# Designing a minibinder against the HicA toxin

The target is HicA, the toxin of a toxin-antitoxin system from Chitinophaga.

Target sequence: MNFIALSDVPLDAFRSFLQEQGYRFGCIPCGHEKWCKEGKLRPIVLRMSADPVPAYIIMNALRAMGVAVSELLHFLETWRRGIKKEPEIPALS

An 87-residue minibinder is the starting point.

Starting sequence: MEEELERILGPELFEEFRRYFAADPARARKVMRLLVRLQRFKEANPGEESSPEEDAVYAELVDALGEALAAPPGQDELLARLMDAVQ

Structure prediction before any mutation:
């Protein structure tokens, strides 16, 4: 089970992951946030007070996105190192 | 309400739900009510964007499931499947 590895997903990291997957912030229910993507009928709902993000929310979201857990875990490695912002100049030479 | 919930979840998932919440019947009833209400929204407006009222009910479900996290390993999968069933 990968839910133990998912017990430390920071809310901001998961928000960034959703943006990379093409989701946009939508309407906010009281104390919650809704993330939507064109072509997807199912929004992803997060709790603004839940940091880190609970594993069941992450699992539901990944299934709604059609994205493997491994892709999130890889993203988290780069996010935690802080290299996500500017990992390097692409090979422009 | 239980008959309707079994229809929503299917017999296997419904049985897992009953086992998981057996020790907390008040929470089981709350989760059942929320699941049934969400199914009614889906049936009334199939394929439509969720209303603010529906969003509030879904948010309440997410919170109620989070309150049940004292479960043994693997129960996050069950909770996620319950959410899947009414999306």
């Amino acid at each position: 089970m990968n839910f133990i590895a998912l017990s430390d997903v920071p809310l901001d990291a998961f928000r960034s992951f959703l943006q990379e997957q093409g989701y946009r912030f939508g309407c906010i229910p009281c104390g919650h946030e809704k993330w939507c993507k064109e072509g997807k009928l199912r929004p992803i709902v997060l709790r603004m007070s839940a940091d880190p993000v609970p594993a069941y929310i992450i699992m539901n979201a990944l299934r709604a996105m059609g994205v493997a857990v491994s892709e999130l875990l890889h993203f988290l490695e780069t996010w935690r190192r802080g290299i996500k912002k500017e990992p390097e100049i692409p090979a422009l030479s | 309400m239980e008959e309707e919930l079994e229809r929503i979840l299917g017999p296997e998932l419904f049985e897992e739900f009953r086992r998981y919440f057996a020790a907390d019947p008040a929470r089981a009833r709350k989760v059942m009510r929320l699941l049934v209400r969400l199914q009614r929204f889906k049936e009334a407006n199939p394929g439509e964007e969720s209303s603010p009222e529906e969003d509030a009910v879904y948010a309440e479900l997410v919170d109620a499931l989070g309150e049940a996290l004292a479960a043994p390993p693997g129960q996050d999968e069950l909770l996620a499947r319950l959410m899947d069933a009414v999306q």

The site on the target spans a helix carrying Y56, M59, N60 and R63, strands carrying H32, K34, V45 and R47, and a loop that includes L41 and R42. The binder meets it mainly with helices 4 and 5.

Every structure and outcome here is a computed prediction, and no binding has been measured. Each round makes one or more substitutions in the incumbent, the best design so far, and is compared with it.

## Round 1: E49R

Binder E49, in the loop before helix 4, grazes target K34. Taken on its own, E49R is predicted to favor binding, and it is carried forward.

The arginine brushes target C36, K40 and L41. Its longer side chain may reach the target's loop more easily, but such light contacts do not fully explain the gain.

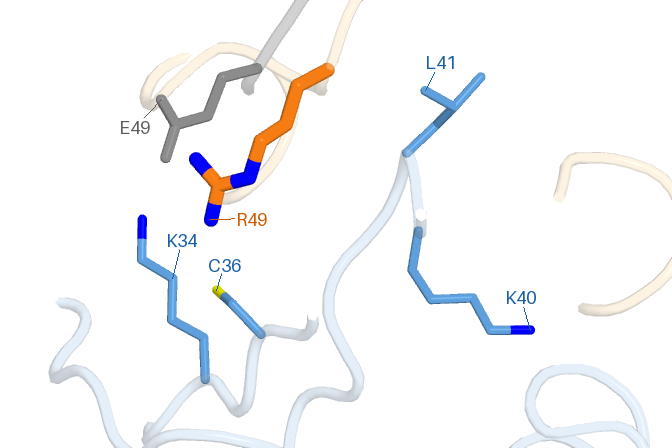
E49R near target K34, C36, K40 and L41, with the old side chain gray, the new one orange and target residues blue. Each close-up shows one of several predicted models, with close polar atoms joined by dashes; some don't hold up in repeat predictions, and the text doesn't count them.

## Round 2: E48Q

Next door, binder E48 lightly touches target L41. With E48Q, predicted engagement improves on the incumbent, so the glutamine stays.

It makes the same faint contact. The substitution removes a charge while preserving shape, and the contacts leave the benefit unexplained.

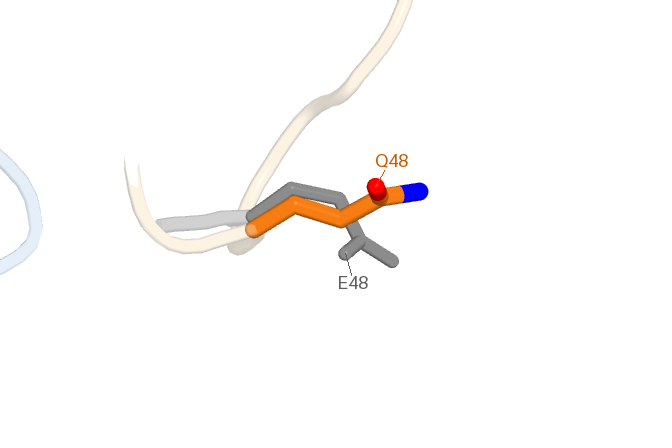
E48Q, with no target residue close enough to draw.

## Round 3: E6R

Binder E6, in helix 1, has no lasting contact with the target. The predicted outcome for E6R is a wash, and the incumbent stands.

The arginine also stays clear of the target, which probably explains why reversing the charge matters so little.

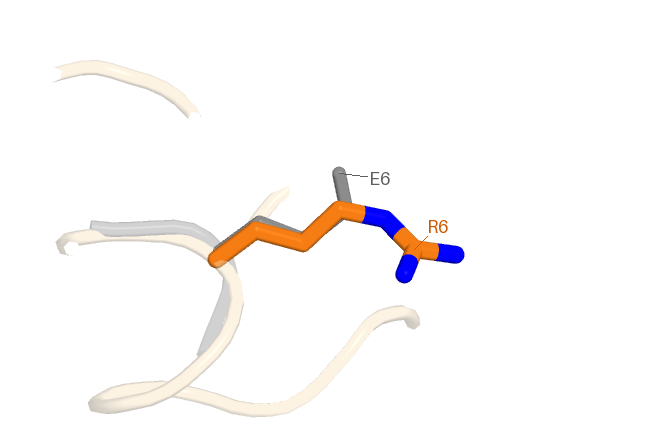
E6R, with no target residue within drawing range.

## Round 4: E6R, Y58W and G66D

E6R returns, away from the interface, alongside two substitutions in helix 4. Binder Y58 rests against target R42 and V45 and hydrogen-bonds to N60, while the backbone of binder G66 hydrogen-bonds to target Y56. Together the substitutions enhance predicted affinity, and all three enter the incumbent.

Binder W58 keeps the packing but gives up the bond to target N60. Binder D66 retains its backbone bond and adds a salt bridge to target R47 and a side-chain hydrogen bond to Y56. Since E6R alone is neutral, the broader ring, the new charge pair or both probably supply the gain.

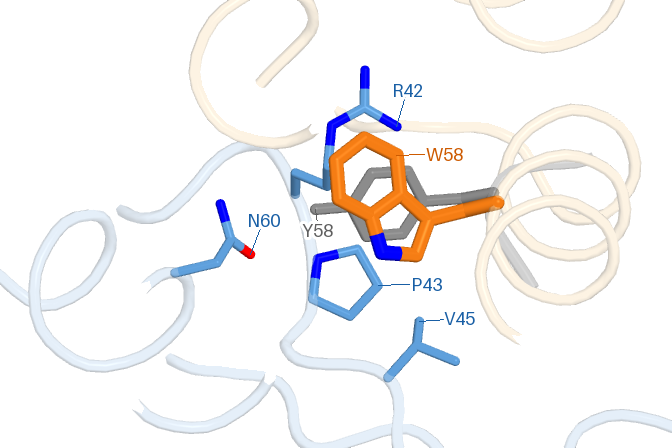
Y58W beside target R42, P43, V45 and N60.

## Round 5: L65G

Binder L65, in helix 4, lies against target Y56. With L65G, predicted binding drops sharply, and the leucine stays.

Glycine hardly reaches the tyrosine, and binder W58 and D55 lose their packing with target R42 and P43, respectively. Removing the side chain likely uncovers part of the ring, and glycine may also loosen the helix.

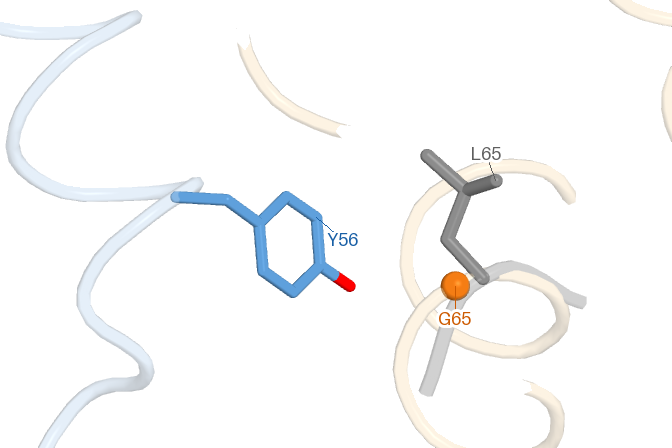
L65G beside target Y56.

## Round 6: R81E

Binder R81, in helix 5, only skims target R63. On its own, R81E is predicted to disfavor binding strongly, and it is discarded.

Glutamate might seem a natural partner for that arginine, yet it makes no stable target contact. The contacts do not explain so large a loss. One possibility is that another acid between binder E77 and D84 unsettles the helix.

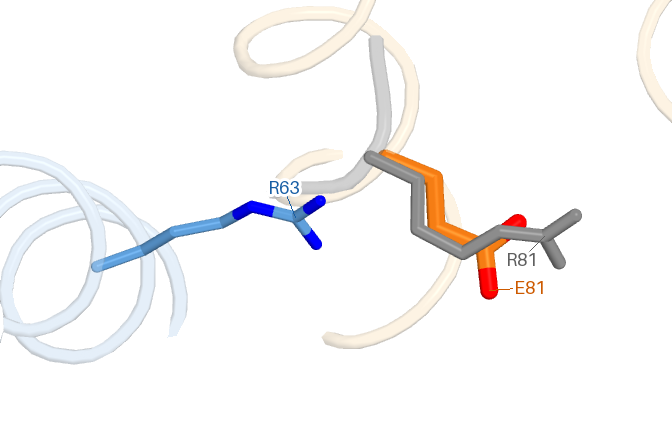
R81E near target R63.

## Round 7: L38F, E54D and V62A

Binder L38, in helix 3, grazes target R42, and binder E54 leans on that arginine and forms a salt bridge with it. Binder V62 contacts target I57 and hydrogen-bonds through its backbone to Y56. Predicted engagement falls far below the incumbent's, and the set is dropped.

The variant has no reliable placement on the target. A shorter acid, lost hydrophobic bulk or a crowding phenylalanine could each be responsible.

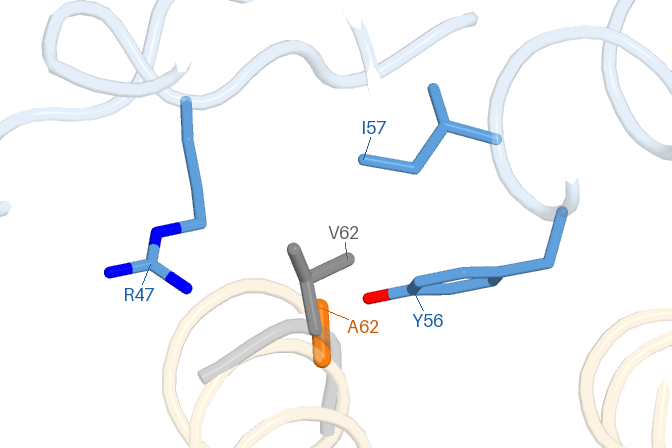
V62A beside target R47, Y56 and I57.

## Round 8: L69V

Binder L69, in the loop after helix 4, sits against target Y56. The modelled result of L69V is a wash, leaving the incumbent in place.

Valine still reaches the ring, so a smaller hydrophobic residue seems sufficient here. Binder D66 loses its side-chain hydrogen bond to target Y56, suggesting that this bond is dispensable.

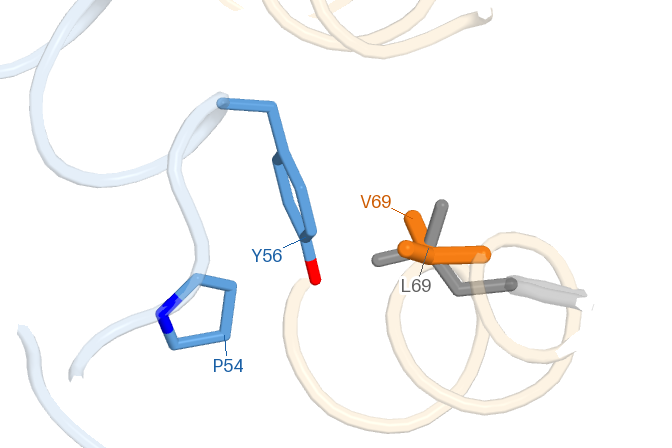
L69V beside target P54 and Y56.

## Round 9: A23G, L69V and L82M

L69V again shortens the binder leucine against target Y56, now with changes at binder A23, in a loop, and L82, in helix 5, neither of which engages the target. The combination is neutral for predicted affinity and is not kept.

Valine holds its contact, and the other two positions remain outside the interface. Some hydrogen bonds to target Y56 and N60 disappear at no evident cost.

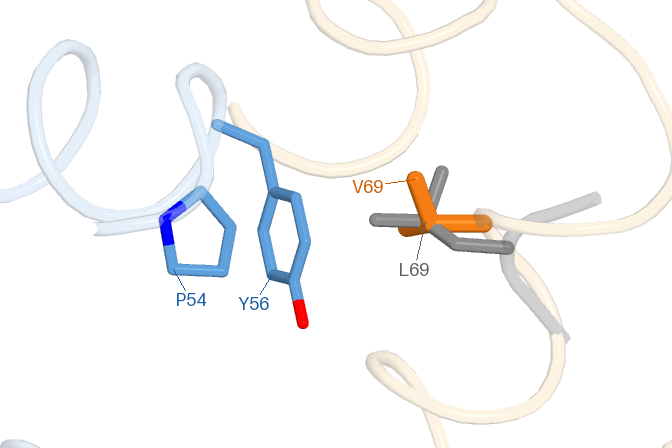
L69V, within the combined variant, beside target P54 and Y56.

## Round 10: E15A

Binder E15, in helix 2, makes no regular target contact. With E15A, predicted binding stays put, as does the incumbent.

Alanine makes no contact either, and it suits a helix, so there is probably little to disturb.

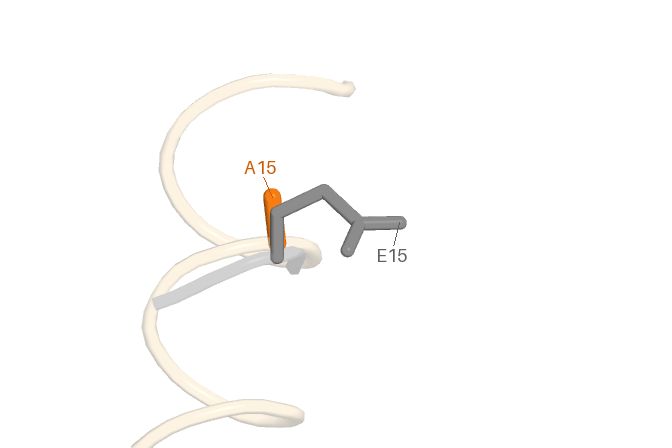
E15A, with no target residue near enough to show.

## Round 11: L65R, G74S and A80D

Binder L65 covers target Y56, and binder A80, in helix 5, nestles against target Y56 and M59. Binder G74 lies in a loop off the interface. Together, these substitutions are predicted to disfavor binding heavily, and none is adopted.

No dependable pose emerges. Placing charges at two hydrophobic contacts is a likely cause, since burying a charge is costly, but no single substitution is isolated.

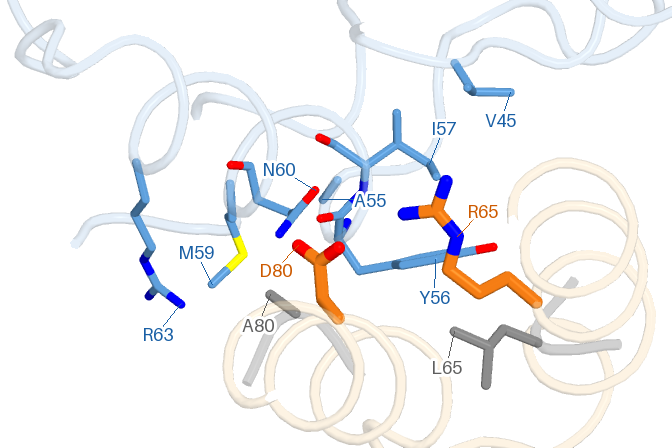
A80D and L65R laid onto the earlier design's pose, near target Y56, I57, M59 and N60.

## Round 12: A59T, D76M and V86K

Binder A59, in helix 4, touches and hydrogen-bonds to target H32. In helix 5, binder D76 contacts target F3, A55 and Y56 and hydrogen-bonds to the Y56 backbone, while the backbone of binder V86 bonds to target R42. Computed engagement is greatly reduced, so the incumbent holds.

The binder's position becomes uncertain. Methionine cannot reproduce the aspartate's hydrogen bond, threonine may crowd the histidine, and lysine brings positive charge near an arginine. Any of these might contribute.

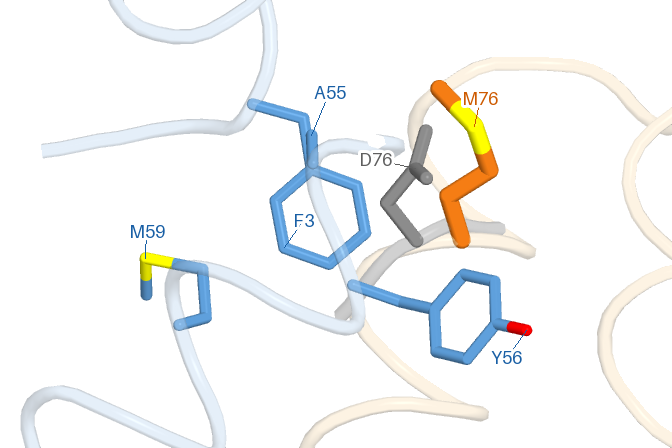
D76M beside target F3, A55, Y56 and M59.

## Round 13: L79V

Binder L79, in helix 5, presses against target Y56. The predicted outcome for L79V is a large loss, and leucine is retained.

Valine still touches the ring, but binder M83 loses contact with target I57. The shorter side chain, branched close to the backbone, may fit this helix and its neighbors less well. The same substitution is tolerated at binder position 69, in a loop, so context matters even against the same target residue.

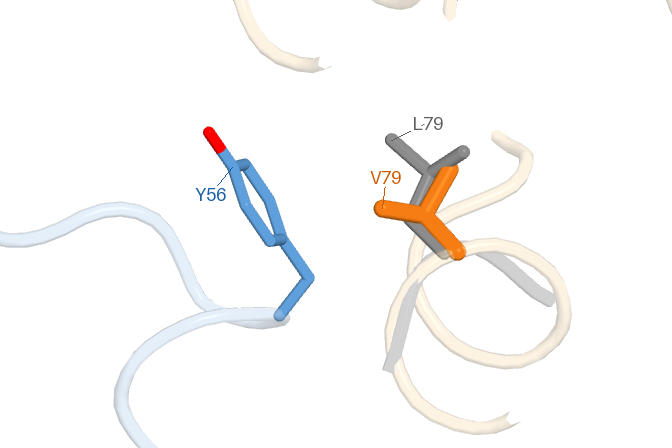
L79V beside target Y56.

## Round 14: A56R

Binder A56 lies in helix 4 without a persistent target contact. A56R is neutral with respect to predicted affinity and is not carried forward.

The arginine just reaches target I28, apparently too lightly to matter.

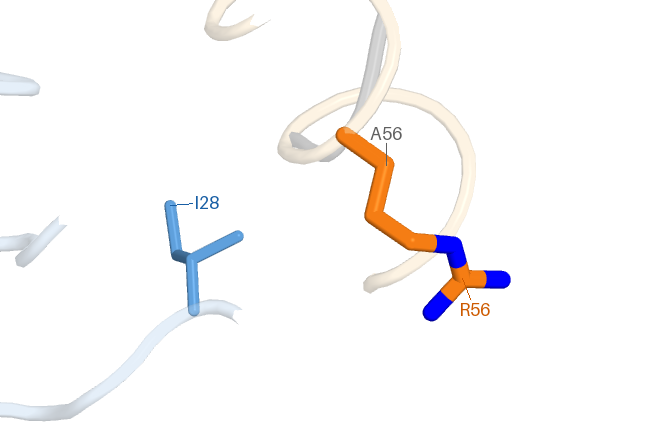
A56R near target I28.

## Round 15: K30R

Binder K30, in helix 3, does not engage the target. With K30R, modelled binding holds level, and the incumbent is unchanged.

Arginine preserves the charge and also stays off the target, which likely accounts for the result.

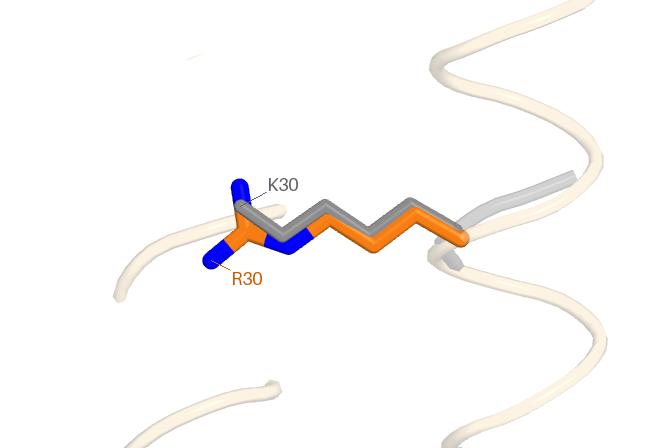
K30R, with no target residue close enough to appear.

## Round 16: R49Q, A59E and V86I

In the incumbent, binder R49 hydrogen-bonds to the backbone of target K37 and lies along L41. Binder A59 touches and bonds to target H32, and the backbone of binder V86 bonds to target R42. As a group, the substitutions are predicted to disfavor binding strongly and are set aside.

Binder Q49 keeps target L41 but bonds to the K40 backbone instead. Binder E59 contacts target H32 and V45 without the backbone hydrogen bond, and binder I86 preserves its bond. Crowding at position 59 or the loss of the arginine could explain the decline.

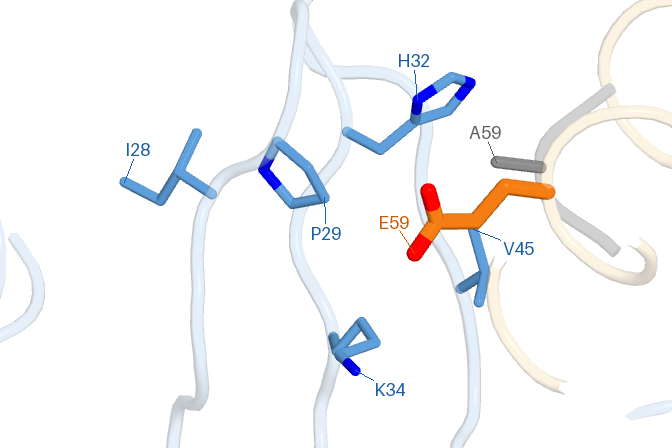
A59E among target I28, P29, H32, K34 and V45.

## Round 17: A80F

Binder A80 fits against target Y56 and M59. With A80F, predicted engagement is far weaker than the incumbent's, and alanine remains.

The variant finds no convincing pose. Phenylalanine is hydrophobic, so size is the likely problem: helix 5 seems to approach too closely to leave room for a ring.

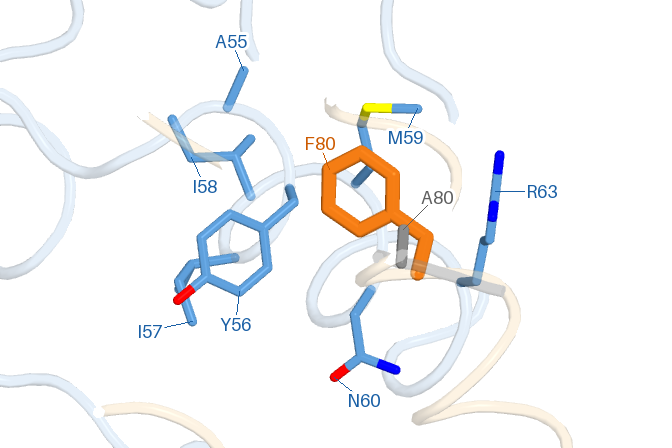
A80F laid onto the earlier design's pose, near target Y56, M59, N60 and R63.

## Round 18: R49E, S50A and D63E

Binder R49 holds target K37 and L41, and binder S50 makes a backbone-to-backbone hydrogen bond with target L41. Binder D63, in helix 4, hydrogen-bonds to target H32 and forms a salt bridge with R47. The computed outcome is a heavy loss, and the incumbent stays.

All three new residues make only glancing contacts. R49E undoes the substitution from round 1 and probably contributes. D63E keeps the charge yet lacks the salt bridge, hinting that length matters, though its share cannot be separated.

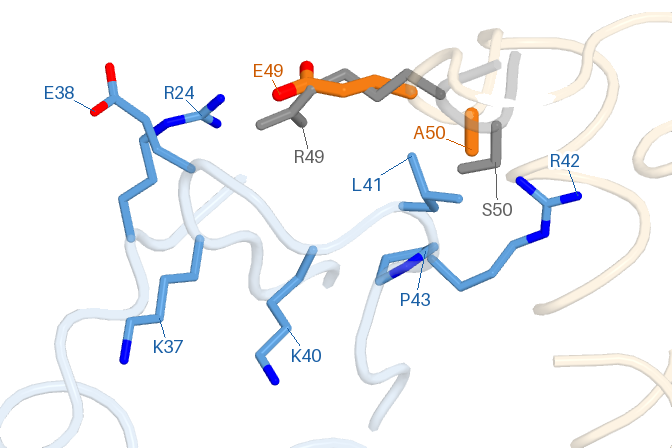
R49E and S50A near target K37, K40, L41, R42 and P43.

## Round 19: D55I, E77D and L79I

Binder D55, in helix 4, forms a salt bridge with target K34 and touches P43. Binder E77, in helix 5, pairs with target R63 and rests on M59, while binder L79 contacts target Y56. The substitutions greatly reduce predicted affinity and are not kept.

The binder adopts a different pose. Its I55 meets target L6 and V69, its D77 has no lasting partner, and its I79 still touches target Y56. Lost charge pairs may release the original pose, though isoleucine at 79, branched like the valine of round 13, could also contribute.

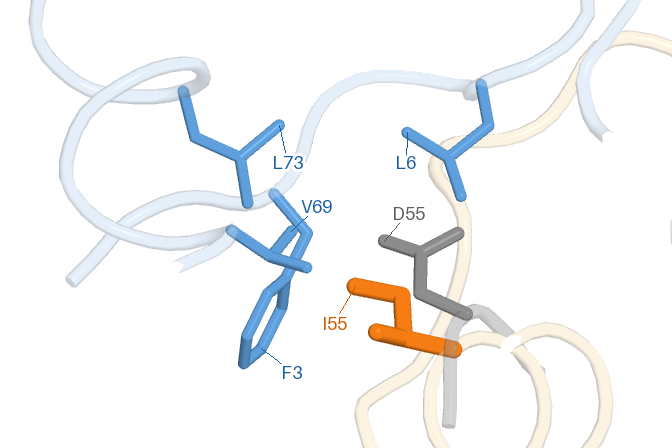
D55I, with the old binder laid onto the new pose, near target F3, L6, V69 and L73.

## The resulting design

The best design is the incumbent from round 4, carrying E6R, E48Q, E49R, Y58W and G66D. It is predicted to bind far better than the starting design, with a confidently modelled interface.

Final sequence: MEEELRRILGPELFEEFRRYFAADPARARKVMRLLVRLQRFKEANPGQRSSPEEDAVWAELVDALDEALAAPPGQDELLARLMDAVQ

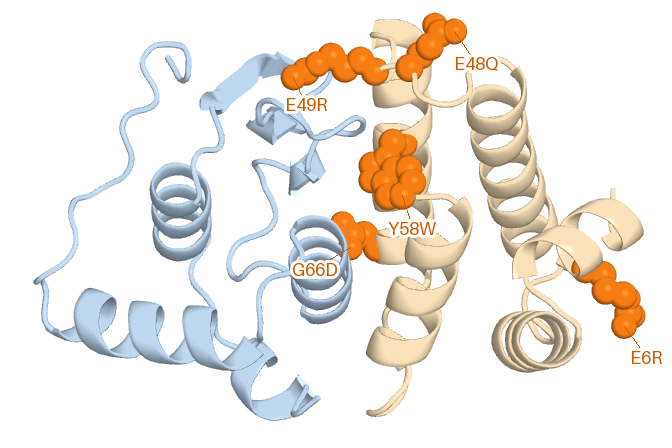
The whole final complex, with the target pale blue, the binder pale orange and side chains that differ from the start as orange spheres.

## What this target wants from a binder

The predictions favor a close hydrophobic fit around target Y56, supplied by binder L65, L69, L79, A80 and M83, with binder V62 against neighboring target I57. They favor leucine at 65 and 79 and a small residue at 80, while 69 accepts valine.

Around this core, the favored design matches acids to the target's basic residues: binder E54 to target R42, D55 to K34, D63 and D66 to R47, and E77 and D84 to R63. Binder D76 bonds to the target Y56 backbone, binder W58 covers target R42 and V45, and binder A59 fits against target H32. Support for these comes from modelled contacts and combined substitutions, so their individual worth is uncertain.

Near the target's loop, the predictions prefer arginine at binder 49 and glutamine at 48 over glutamate. They also prefer arginine to glutamate at 81, so a basic target does not reward acids everywhere. They argue against shrinking binder L65 or L79, enlarging A80 and, less certainly, putting charges at 65 and 80 or reshaping the paired acids. The substitutions tested away from the interface offer no predicted gain by themselves.